User: Let's work through a binder for prefoldin subunit 4 from Prymnesiaceae, part of a chaperone that hands unfolded proteins on to be folded. The binder is a nanobody, with residues numbered straight along the chain.
Target sequence: MGDDDVEVRWEDQQKINTFGRLNTRMHDLEDEIKEKVSKSELLDDAANEIILADDDELIRYVFGECYFEVSKDRADELLEEQKAKVDEEVETLKKELGGINDTLTNLKKQLYARFGGNINLEE
Starting nanobody: QVQLVESGGALVQPGGSLRLSCAASGFDFGLGLIRWYRQAPGKEREWVAGMILTNIPGSYEDSVKGRFTISRDDARNTVYLQMNSLKPEDTAVYYCNVWDDDDYWGQGTQVTVSS
How does the starting design sit on the target?

Advisor: No placement of it can be trusted: the modelled complex doesn't settle on one arrangement, so I can't say which of its residues touch what. The binder's three variable loops, CDR1, CDR2 and CDR3, are the natural places to look for contacts. Keep in mind that the structures and outcomes here are all computed; every change in binding is a forecast, and none has been measured. The starting design is the first incumbent, and a variant replaces it only if it is predicted to bind better.

User: Trial 1 is R35N/D100S. R35 is at the end of CDR1 and D100 is in CDR3, so one positive and one negative side chain both become small, neutral, polar ones. I need a binder at least as good as the incumbent. Does this variant clear that bar?

Advisor: No, it is predicted to fall short, and the incumbent stays. Neither the old nor the new side chains have a dependable place in the model, so the contacts don't explain the loss. Two charges go at once, and the trial can't say which matters more.

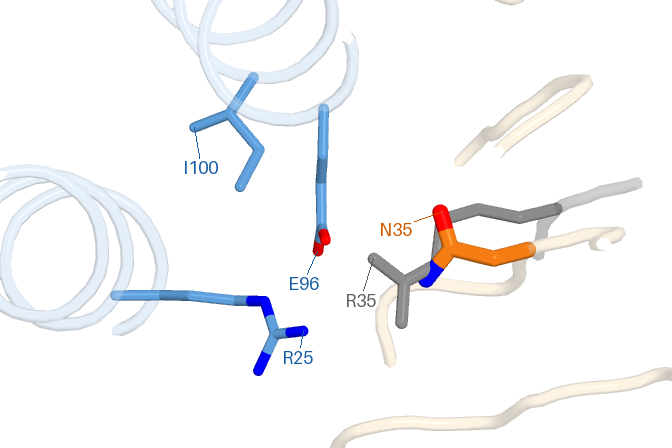
Close-up of R35N, with the old side chain in gray, the new one in orange and the target's R25, E96 and I100 in blue. In every panel, a dashed line is a polar contact in that particular model; only those that persist from model to model count as bonds in the text.

User: Trial 2 moves to CDR2 with I56S/S59E. A greasy side chain becomes small and polar, and a small serine becomes a longer, negatively charged glutamate. What happens to binding if we go with it?

Advisor: It is predicted to get weaker, so the incumbent stays. Again neither version has a reliable pose, and there are no contacts to compare. The pair gives up a hydrophobic side chain and adds a charge, but which replacement hurts is unresolved.

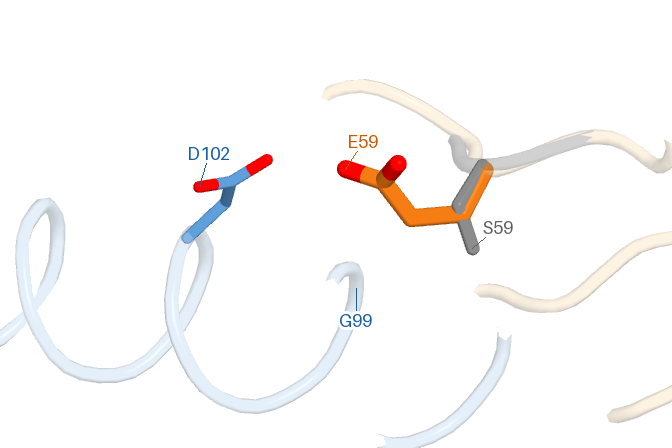
Close-up of S59E, with the target's G99 and D102 drawn and the old binder laid onto the new pose.

User: Trial 3 is S59G/W99S. S59 in CDR2 loses its side chain, and W99 in CDR3 goes from a large aromatic to a small polar residue. Which better describes the variant: a stronger binder than the incumbent, or a weaker one?

Advisor: A weaker one, by prediction, and it is not carried forward. The model places neither binder firmly, so no lost contact can be named. The tryptophan is much the larger loss of surface, though that alone doesn't prove it is the cause.

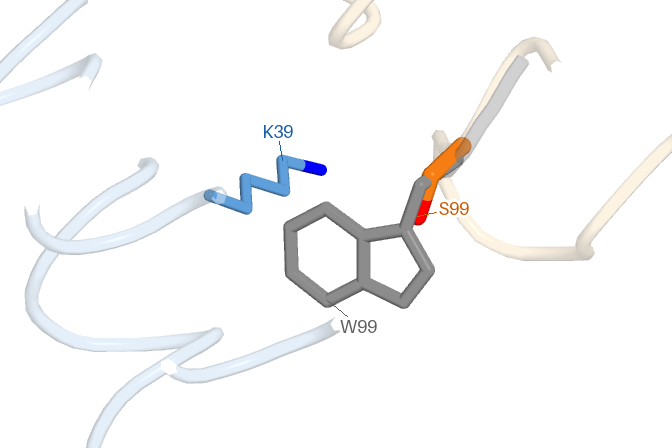
Close-up of W99S, with the target's K39 drawn and the old binder laid onto the new pose.

User: Trial 4 is a single replacement, D101E in CDR3. The negative charge stays and the side chain gets longer. Does it at least equal the incumbent?

Advisor: No, it is predicted to fall short, and the incumbent stands. With charge kept, only length and shape differ, but neither pose is sound enough to show why that would matter.

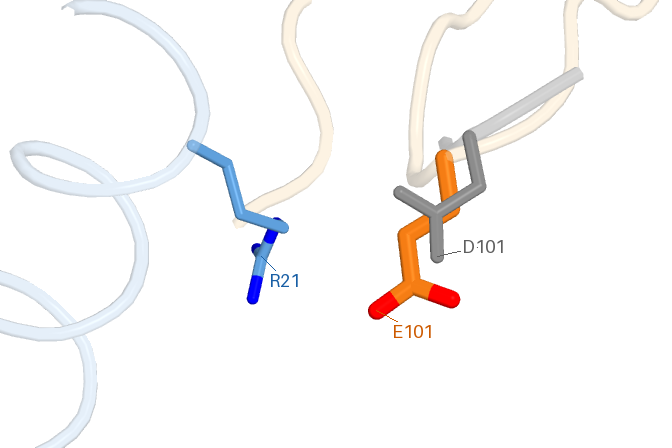
Close-up of D101E, with the target's R21 drawn.

User: Trial 5 is L31N/D100W. In CDR1 a greasy leucine becomes a polar asparagine, and in CDR3 an acid becomes a bulky aromatic. What does that do to binding?

Advisor: Binding is predicted to weaken, so the incumbent is kept. No trustworthy contacts exist on either side of the comparison. The pair swaps the character of both positions, and the result can't be assigned to either.

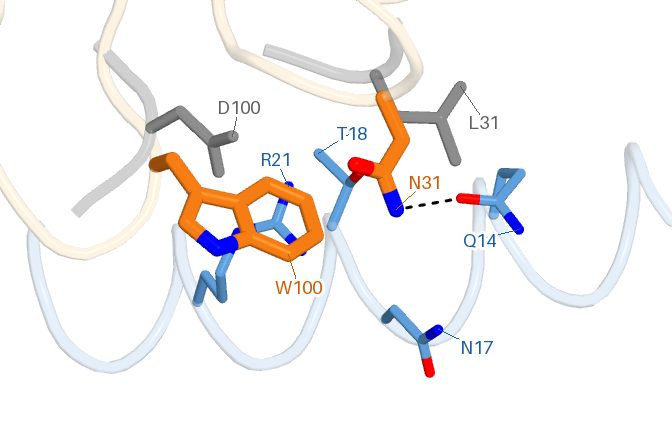
Close-up of L31N and D100W, with the target's Q14, N17, T18 and R21 drawn.

User: Trial 6 is N55W/D100A. CDR2 gains a large aromatic in place of a polar asparagine, and D100 in CDR3 is cut back to a neutral methyl group. Stronger than the incumbent, or weaker?

Advisor: Weaker, according to the prediction, and the incumbent remains. The poses are still too uncertain to explain it. It does show that extra aromatic bulk at 55, at least alongside the loss of the acid at 100, brings no predicted benefit.

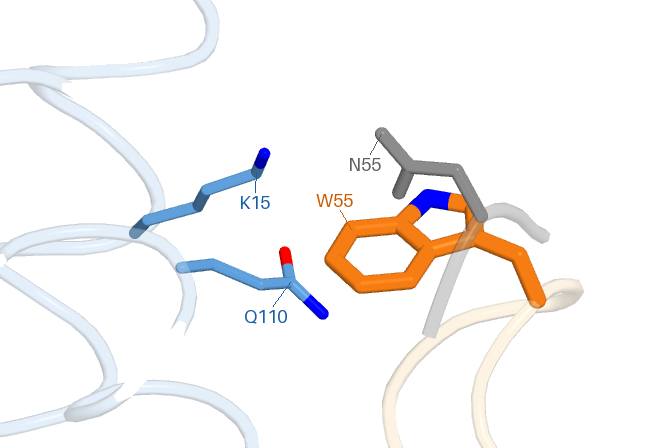
Close-up of N55W, with the target's K15 and Q110 drawn.

User: Trial 7 stays at position 55 but tries N55D alone. The size hardly changes, while a neutral side chain becomes negatively charged. Does it clear the incumbent's bar?

Advisor: Yes, and it is predicted to surpass it by a wide margin, so N55D becomes the new incumbent. The model now settles on a confident pose along the target's helices. D55 forms a salt bridge with the target's K15, and its backbone hydrogen-bonds to the target's Q110. The likely reason is charge: aspartate can pair with that lysine in a way neutral asparagine cannot. There is a blemish, since the target's E11 is also close and carries the same charge as D55.

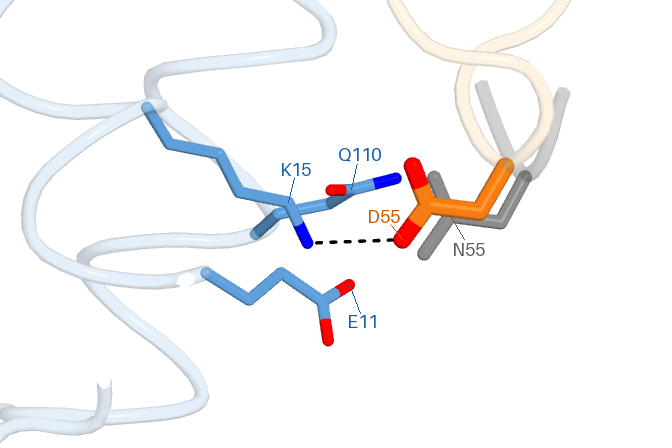
Close-up of N55D, with the target's E11, K15 and Q110 drawn.

User: Trial 8 is D55N/W99Y. It returns position 55 to asparagine and swaps the CDR3 tryptophan for a smaller aromatic with a hydroxyl. What happens to binding?

Advisor: It is predicted to get much weaker, and the incumbent stays. In the incumbent, D55 holds the target's K15, while W99 lies against the target's R21, L22 and R25. In the variant, the confident pose is gone. D55N simply undoes the previous gain, so a large loss is expected from it alone; how much W99Y adds can't be told.

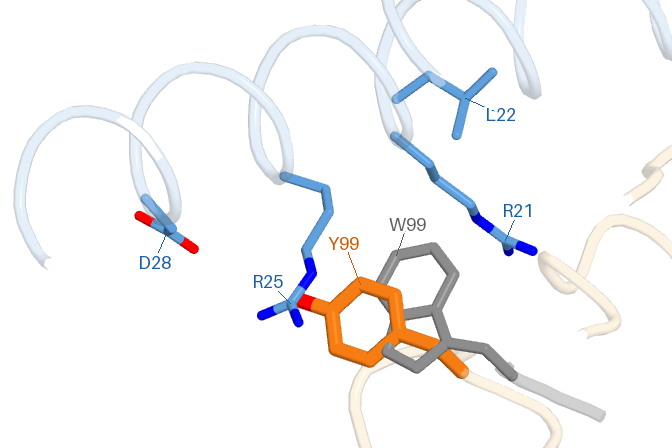
Close-up of W99Y, with the target's R21, L22, R25 and D28 drawn.

User: Trial 9 tests position 99 by itself: W99L, an aromatic replaced by a smaller, still greasy side chain. Is that a stronger binder than the incumbent, or a weaker one?

Advisor: A far weaker one, by prediction, so W99 is retained. The tryptophan's contacts with the target's R21, L22 and R25 disappear. The binder is modelled in a different pose, where L99 only grazes the target's F63. A plausible reading is that leucine is too small, and lacks the flat aromatic face, to cover the two arginines as tryptophan does.

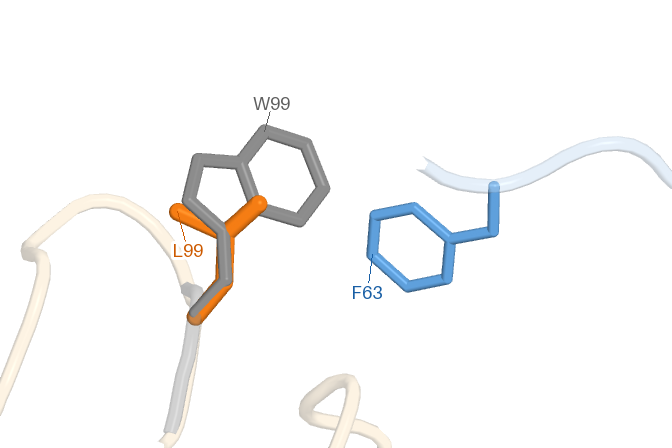
Close-up of W99L, with the target's F63 drawn and the old binder laid onto the new pose.

User: Trial 10 is D101T in CDR3, which removes a negative charge and leaves a small polar side chain. Is it as good as the incumbent?

Advisor: Yes, it is predicted to match it, but without a gain the incumbent is kept. D101 has only a marginal contact with the target's R21, and T101 has the same. Having so little contact to lose probably explains why the swap makes no real difference.

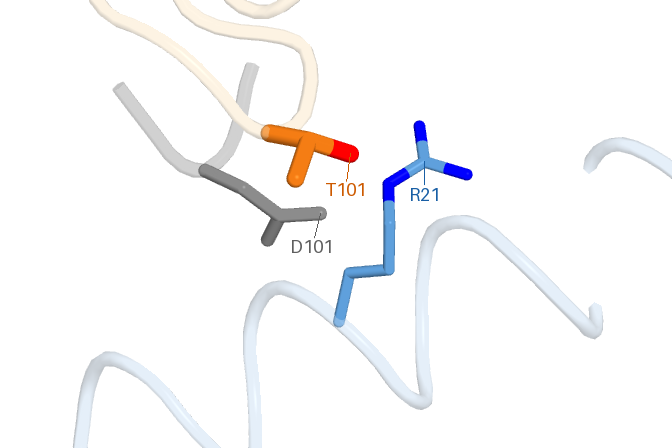
Close-up of D101T, with the target's R21 drawn.

User: Trial 11 is L31G in CDR1, which strips a greasy side chain down to nothing. What happens to binding if we go with it?

Advisor: It is predicted to get much weaker, and the incumbent stays. L31 rests against the target's Q14; with glycine, the model no longer finds a dependable pose. The likely cause is the missing side chain, since glycine has nothing to reach Q14 with and can also make the loop more flexible.

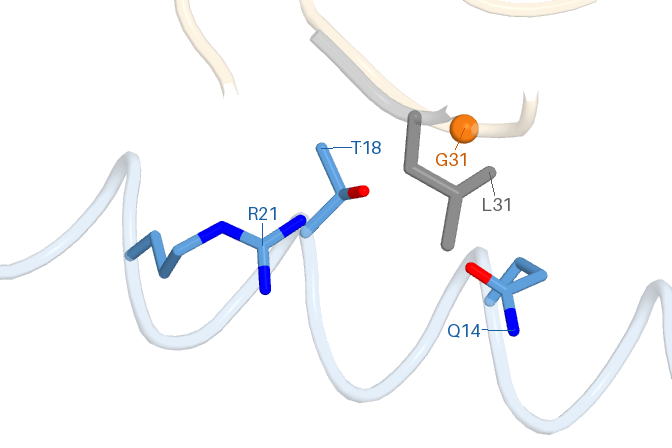
Close-up of L31G, with the target's Q14, T18 and R21 drawn.

User: Trial 12 is L33V/I56R. L33 in CDR1 gets slightly smaller, while I56 in CDR2 goes from greasy to long and positively charged. Stronger than the incumbent, or weaker?

Advisor: Much weaker, by prediction, so neither replacement is carried forward. L33 makes only slight contact with the target's L22, but I56 sits against the target's L107, and the variant has no reliable pose. A charged arginine is a poor match for a leucine, which makes I56R the likelier culprit, though the pair doesn't isolate it.

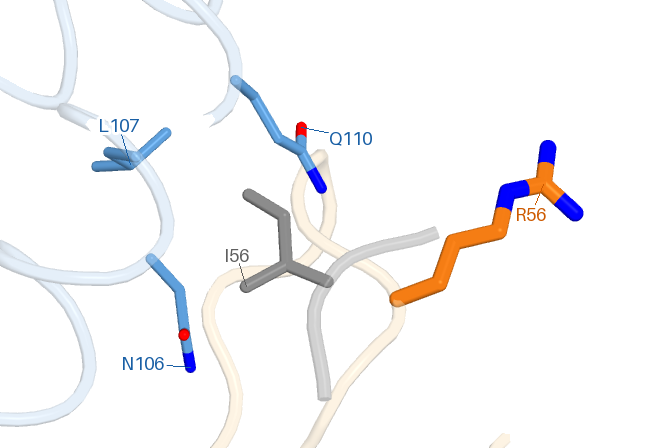
Close-up of I56R, with the target's N106, L107 and Q110 drawn and the variant laid onto the earlier pose.

User: Trial 13 is P57Q/D100S. A rigid proline in CDR2 becomes a flexible polar residue, and the CDR3 acid becomes a neutral serine. Does it reach the incumbent's level?

Advisor: No, it is predicted to fall far short, and the incumbent stays. P57 touches the target's N106, and D100 forms a salt bridge with the target's R21. The variant has no settled pose in which to find either. Serine carries no charge to pair with that arginine, a probable part of the loss, but the share due to P57Q is unknown.

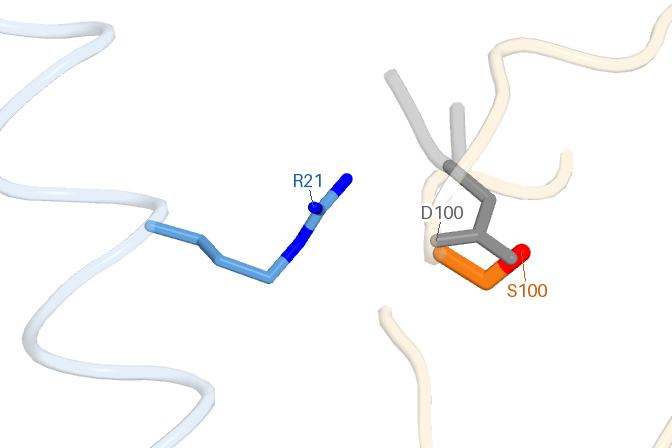
Close-up of D100S, with the target's R21 drawn.

User: Trial 14 is I52M/D100G. In CDR2 a branched greasy side chain becomes a longer, more flexible one, and D100 loses its side chain altogether. How does binding respond?

Advisor: It is predicted to weaken greatly, so the incumbent holds. I52 nestles against the target's T18, T103 and L107, and D100 pairs with the target's R21; the variant shows no trustworthy version of these contacts. Glycine certainly can't keep the salt bridge, but whether methionine also does harm remains open.

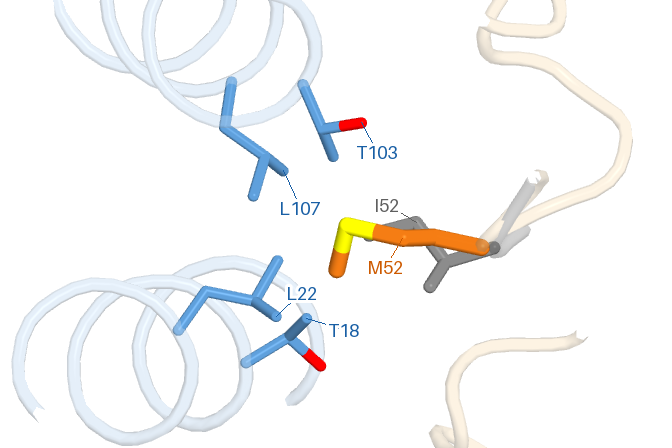
Close-up of I52M, with the target's T18, L22, T103 and L107 drawn and the variant laid onto the earlier pose.

User: Trial 15 is L53V/I56A, two CDR2 replacements that both trim greasy side chains. Which is it: a stronger binder than the incumbent, or a weaker one?

Advisor: A weaker one, by prediction, and the incumbent stays. The pose survives this time. V53 keeps L53's contact with the target's K15, but A56 loses I56's contact with the target's L107 and only brushes the target's Q110. L33 gains a fuller contact with the target's L22, evidently not enough to compensate. The lost greasy contact at 56 is the likelier reason, though the two replacements came together.

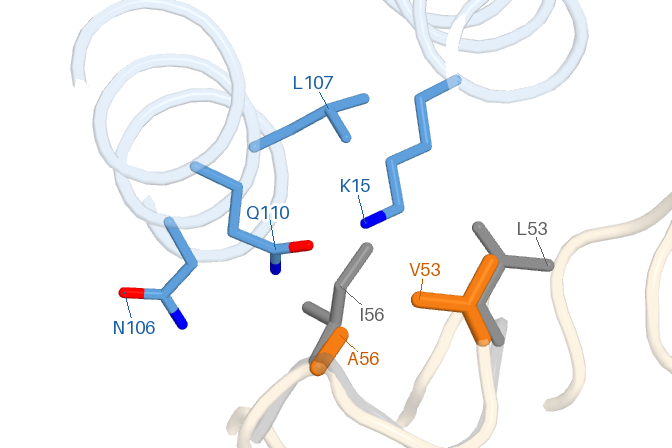
Close-up of L53V and I56A, with the target's K15, N106, L107 and Q110 drawn.

User: Trial 16 is L33M/I52L, one replacement in CDR1 and one in CDR2. Both swap one greasy side chain for another of similar size but different shape. Can it match the incumbent?

Advisor: No, it is predicted to fall well short, and both original residues stay. L33 has its light contact with the target's L22, and I52 has the target's T18, T103 and L107; the variant has no confident pose to set beside them. Greasiness is kept, so shape may be what matters, but the contacts don't show why the cost is so large.

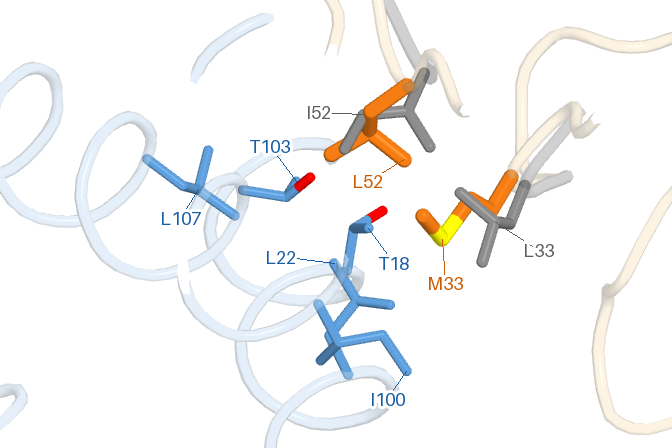
Close-up of L33M and I52L, with the target's T18, L22, I100, T103 and L107 drawn.

User: Trial 17 is L31N/L33Y, both in CDR1. One leucine becomes a polar asparagine, the other a larger aromatic with a hydroxyl. What happens to binding?

Advisor: It is predicted to improve, and this variant becomes the new incumbent. N31 keeps L31's contact with the target's Q14 and adds a hydrogen bond to it. Y33 lies against the target's L22 and I100, where L33 made only slight contact. Elsewhere, E44 now touches the target's K85 and W47's backbone hydrogen-bonds to the target's T92, while I52 lets go of the target's L107. A polar partner for glutamine and a broader ring over greasy residues both make sense, but the pair shares the credit.

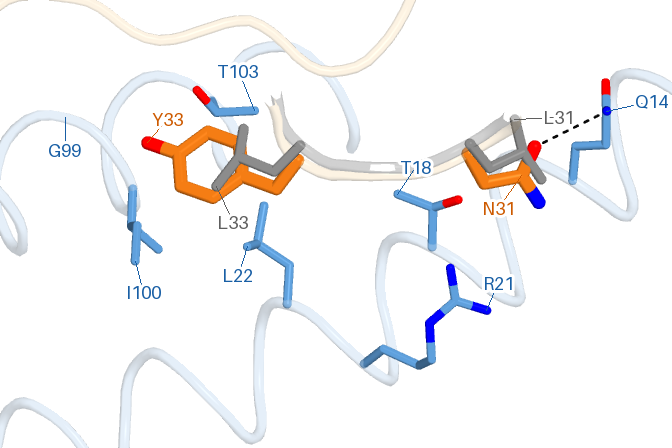
Close-up of L31N and L33Y, with the target's Q14, T18, R21, L22, G99, I100 and T103 drawn.

User: Trial 18 is Y33I/W99I, which turns an aromatic in CDR1 and another in CDR3 into isoleucine. Stronger than the new incumbent, or weaker?

Advisor: Far weaker, by prediction, so both aromatics stay. Y33 covers the target's L22 and I100, and W99 covers the target's R21 and R25; with two isoleucines the dependable pose is lost. Smaller side chains without rings probably can't cover the same surface. W99L was heavily damaging alone, so W99I may well carry much of this loss, but Y33I isn't isolated.

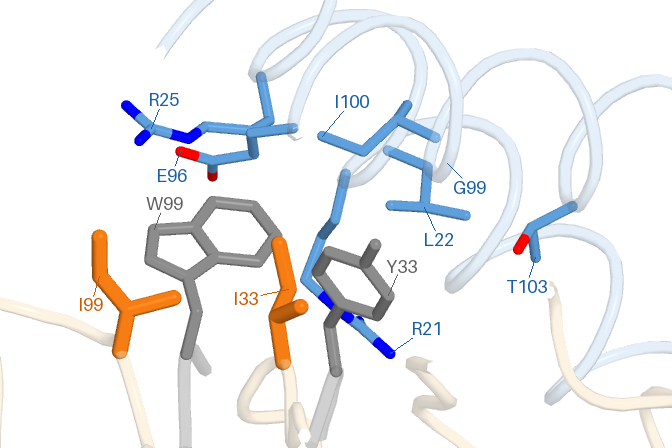
Close-up of Y33I and W99I, with the target's R21, L22, R25, E96, G99, I100 and T103 drawn.

User: Trial 19 is G32A/I52V. CDR1 gains a methyl group at 32, and CDR2 loses a little greasy bulk at 52. Does this one clear the bar?

Advisor: Yes, it is predicted to surpass the incumbent, and it takes over. The contacts don't explain why. Neither G32 nor A32 has a steady contact with the target, V52 keeps I52's contact with the target's T18, and D55's backbone even loses its hydrogen bond to the target's Q110. The credit can't be divided between the two replacements.

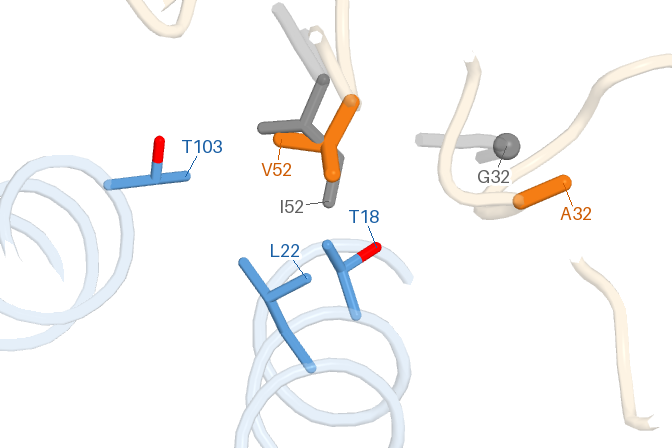
Close-up of G32A and I52V, with the target's T18, L22 and T103 drawn.

User: That was the last trial. Which design is best overall, and what does this target want from a binder?

Advisor: The best is the variant from trial 19, which combines L31N, G32A, L33Y, I52V and N55D. It is predicted to bind far better than the starting design, with a confident modelled interface.
Final nanobody: QVQLVESGGALVQPGGSLRLSCAASGFDFGNAYIRWYRQAPGKEREWVAGMVLTDIPGSYEDSVKGRFTISRDDARNTVYLQMNSLKPEDTAVYYCNVWDDDDYWGQGTQVTVSS

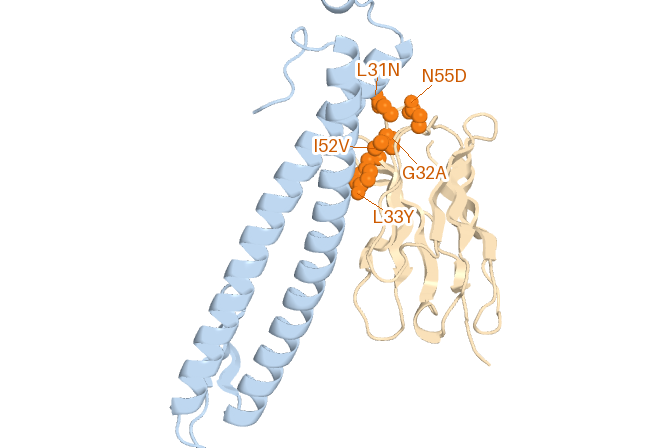
The whole final complex, with the target in pale blue, the binder in pale orange and the side chains that differ from the start as orange spheres.

The predictions favor a binder that matches the charges on the target's helices and covers the greasy patches between them. The clearest lesson is at 55: an acid there pairs with the target's K15, and that one replacement brought a large predicted gain. Position 99 wants tryptophan, lying over the target's R21 and R25; leucine alone was very costly, and every other residue tried there lost too, though in pairs.

Position 100 looks best left as aspartate, which pairs with the target's R21. Each of its replacements lost, but always with a partner. D101 matters less: threonine was neutral, though glutamate did worse in the starting design.

In CDR1, position 31 needs a side chain that reaches the target's Q14, so glycine is one to avoid. Asparagine does well there beside Y33, whose ring covers the target's L22 and I100 and which also hydrogen-bonds to the target's E96. R35 forms a salt bridge with that same E96, a good reason to keep it, although its only test was paired.

In CDR2, position 56 favors a greasy side chain against the target's L107; serine, arginine and alanine all came in losing pairs. Position 52 seems sensitive to shape: valine came with a gain, methionine and leucine with large losses, none of them tested alone. Outside the loops, E61 pairs with the target's K95, and E44 touches the target's K85 despite nearby acids, so both seem worth keeping, though neither was varied.

What to avoid, then, is removing the acids that meet K15 and R21, shrinking the aromatics, or placing charge where the target offers L107.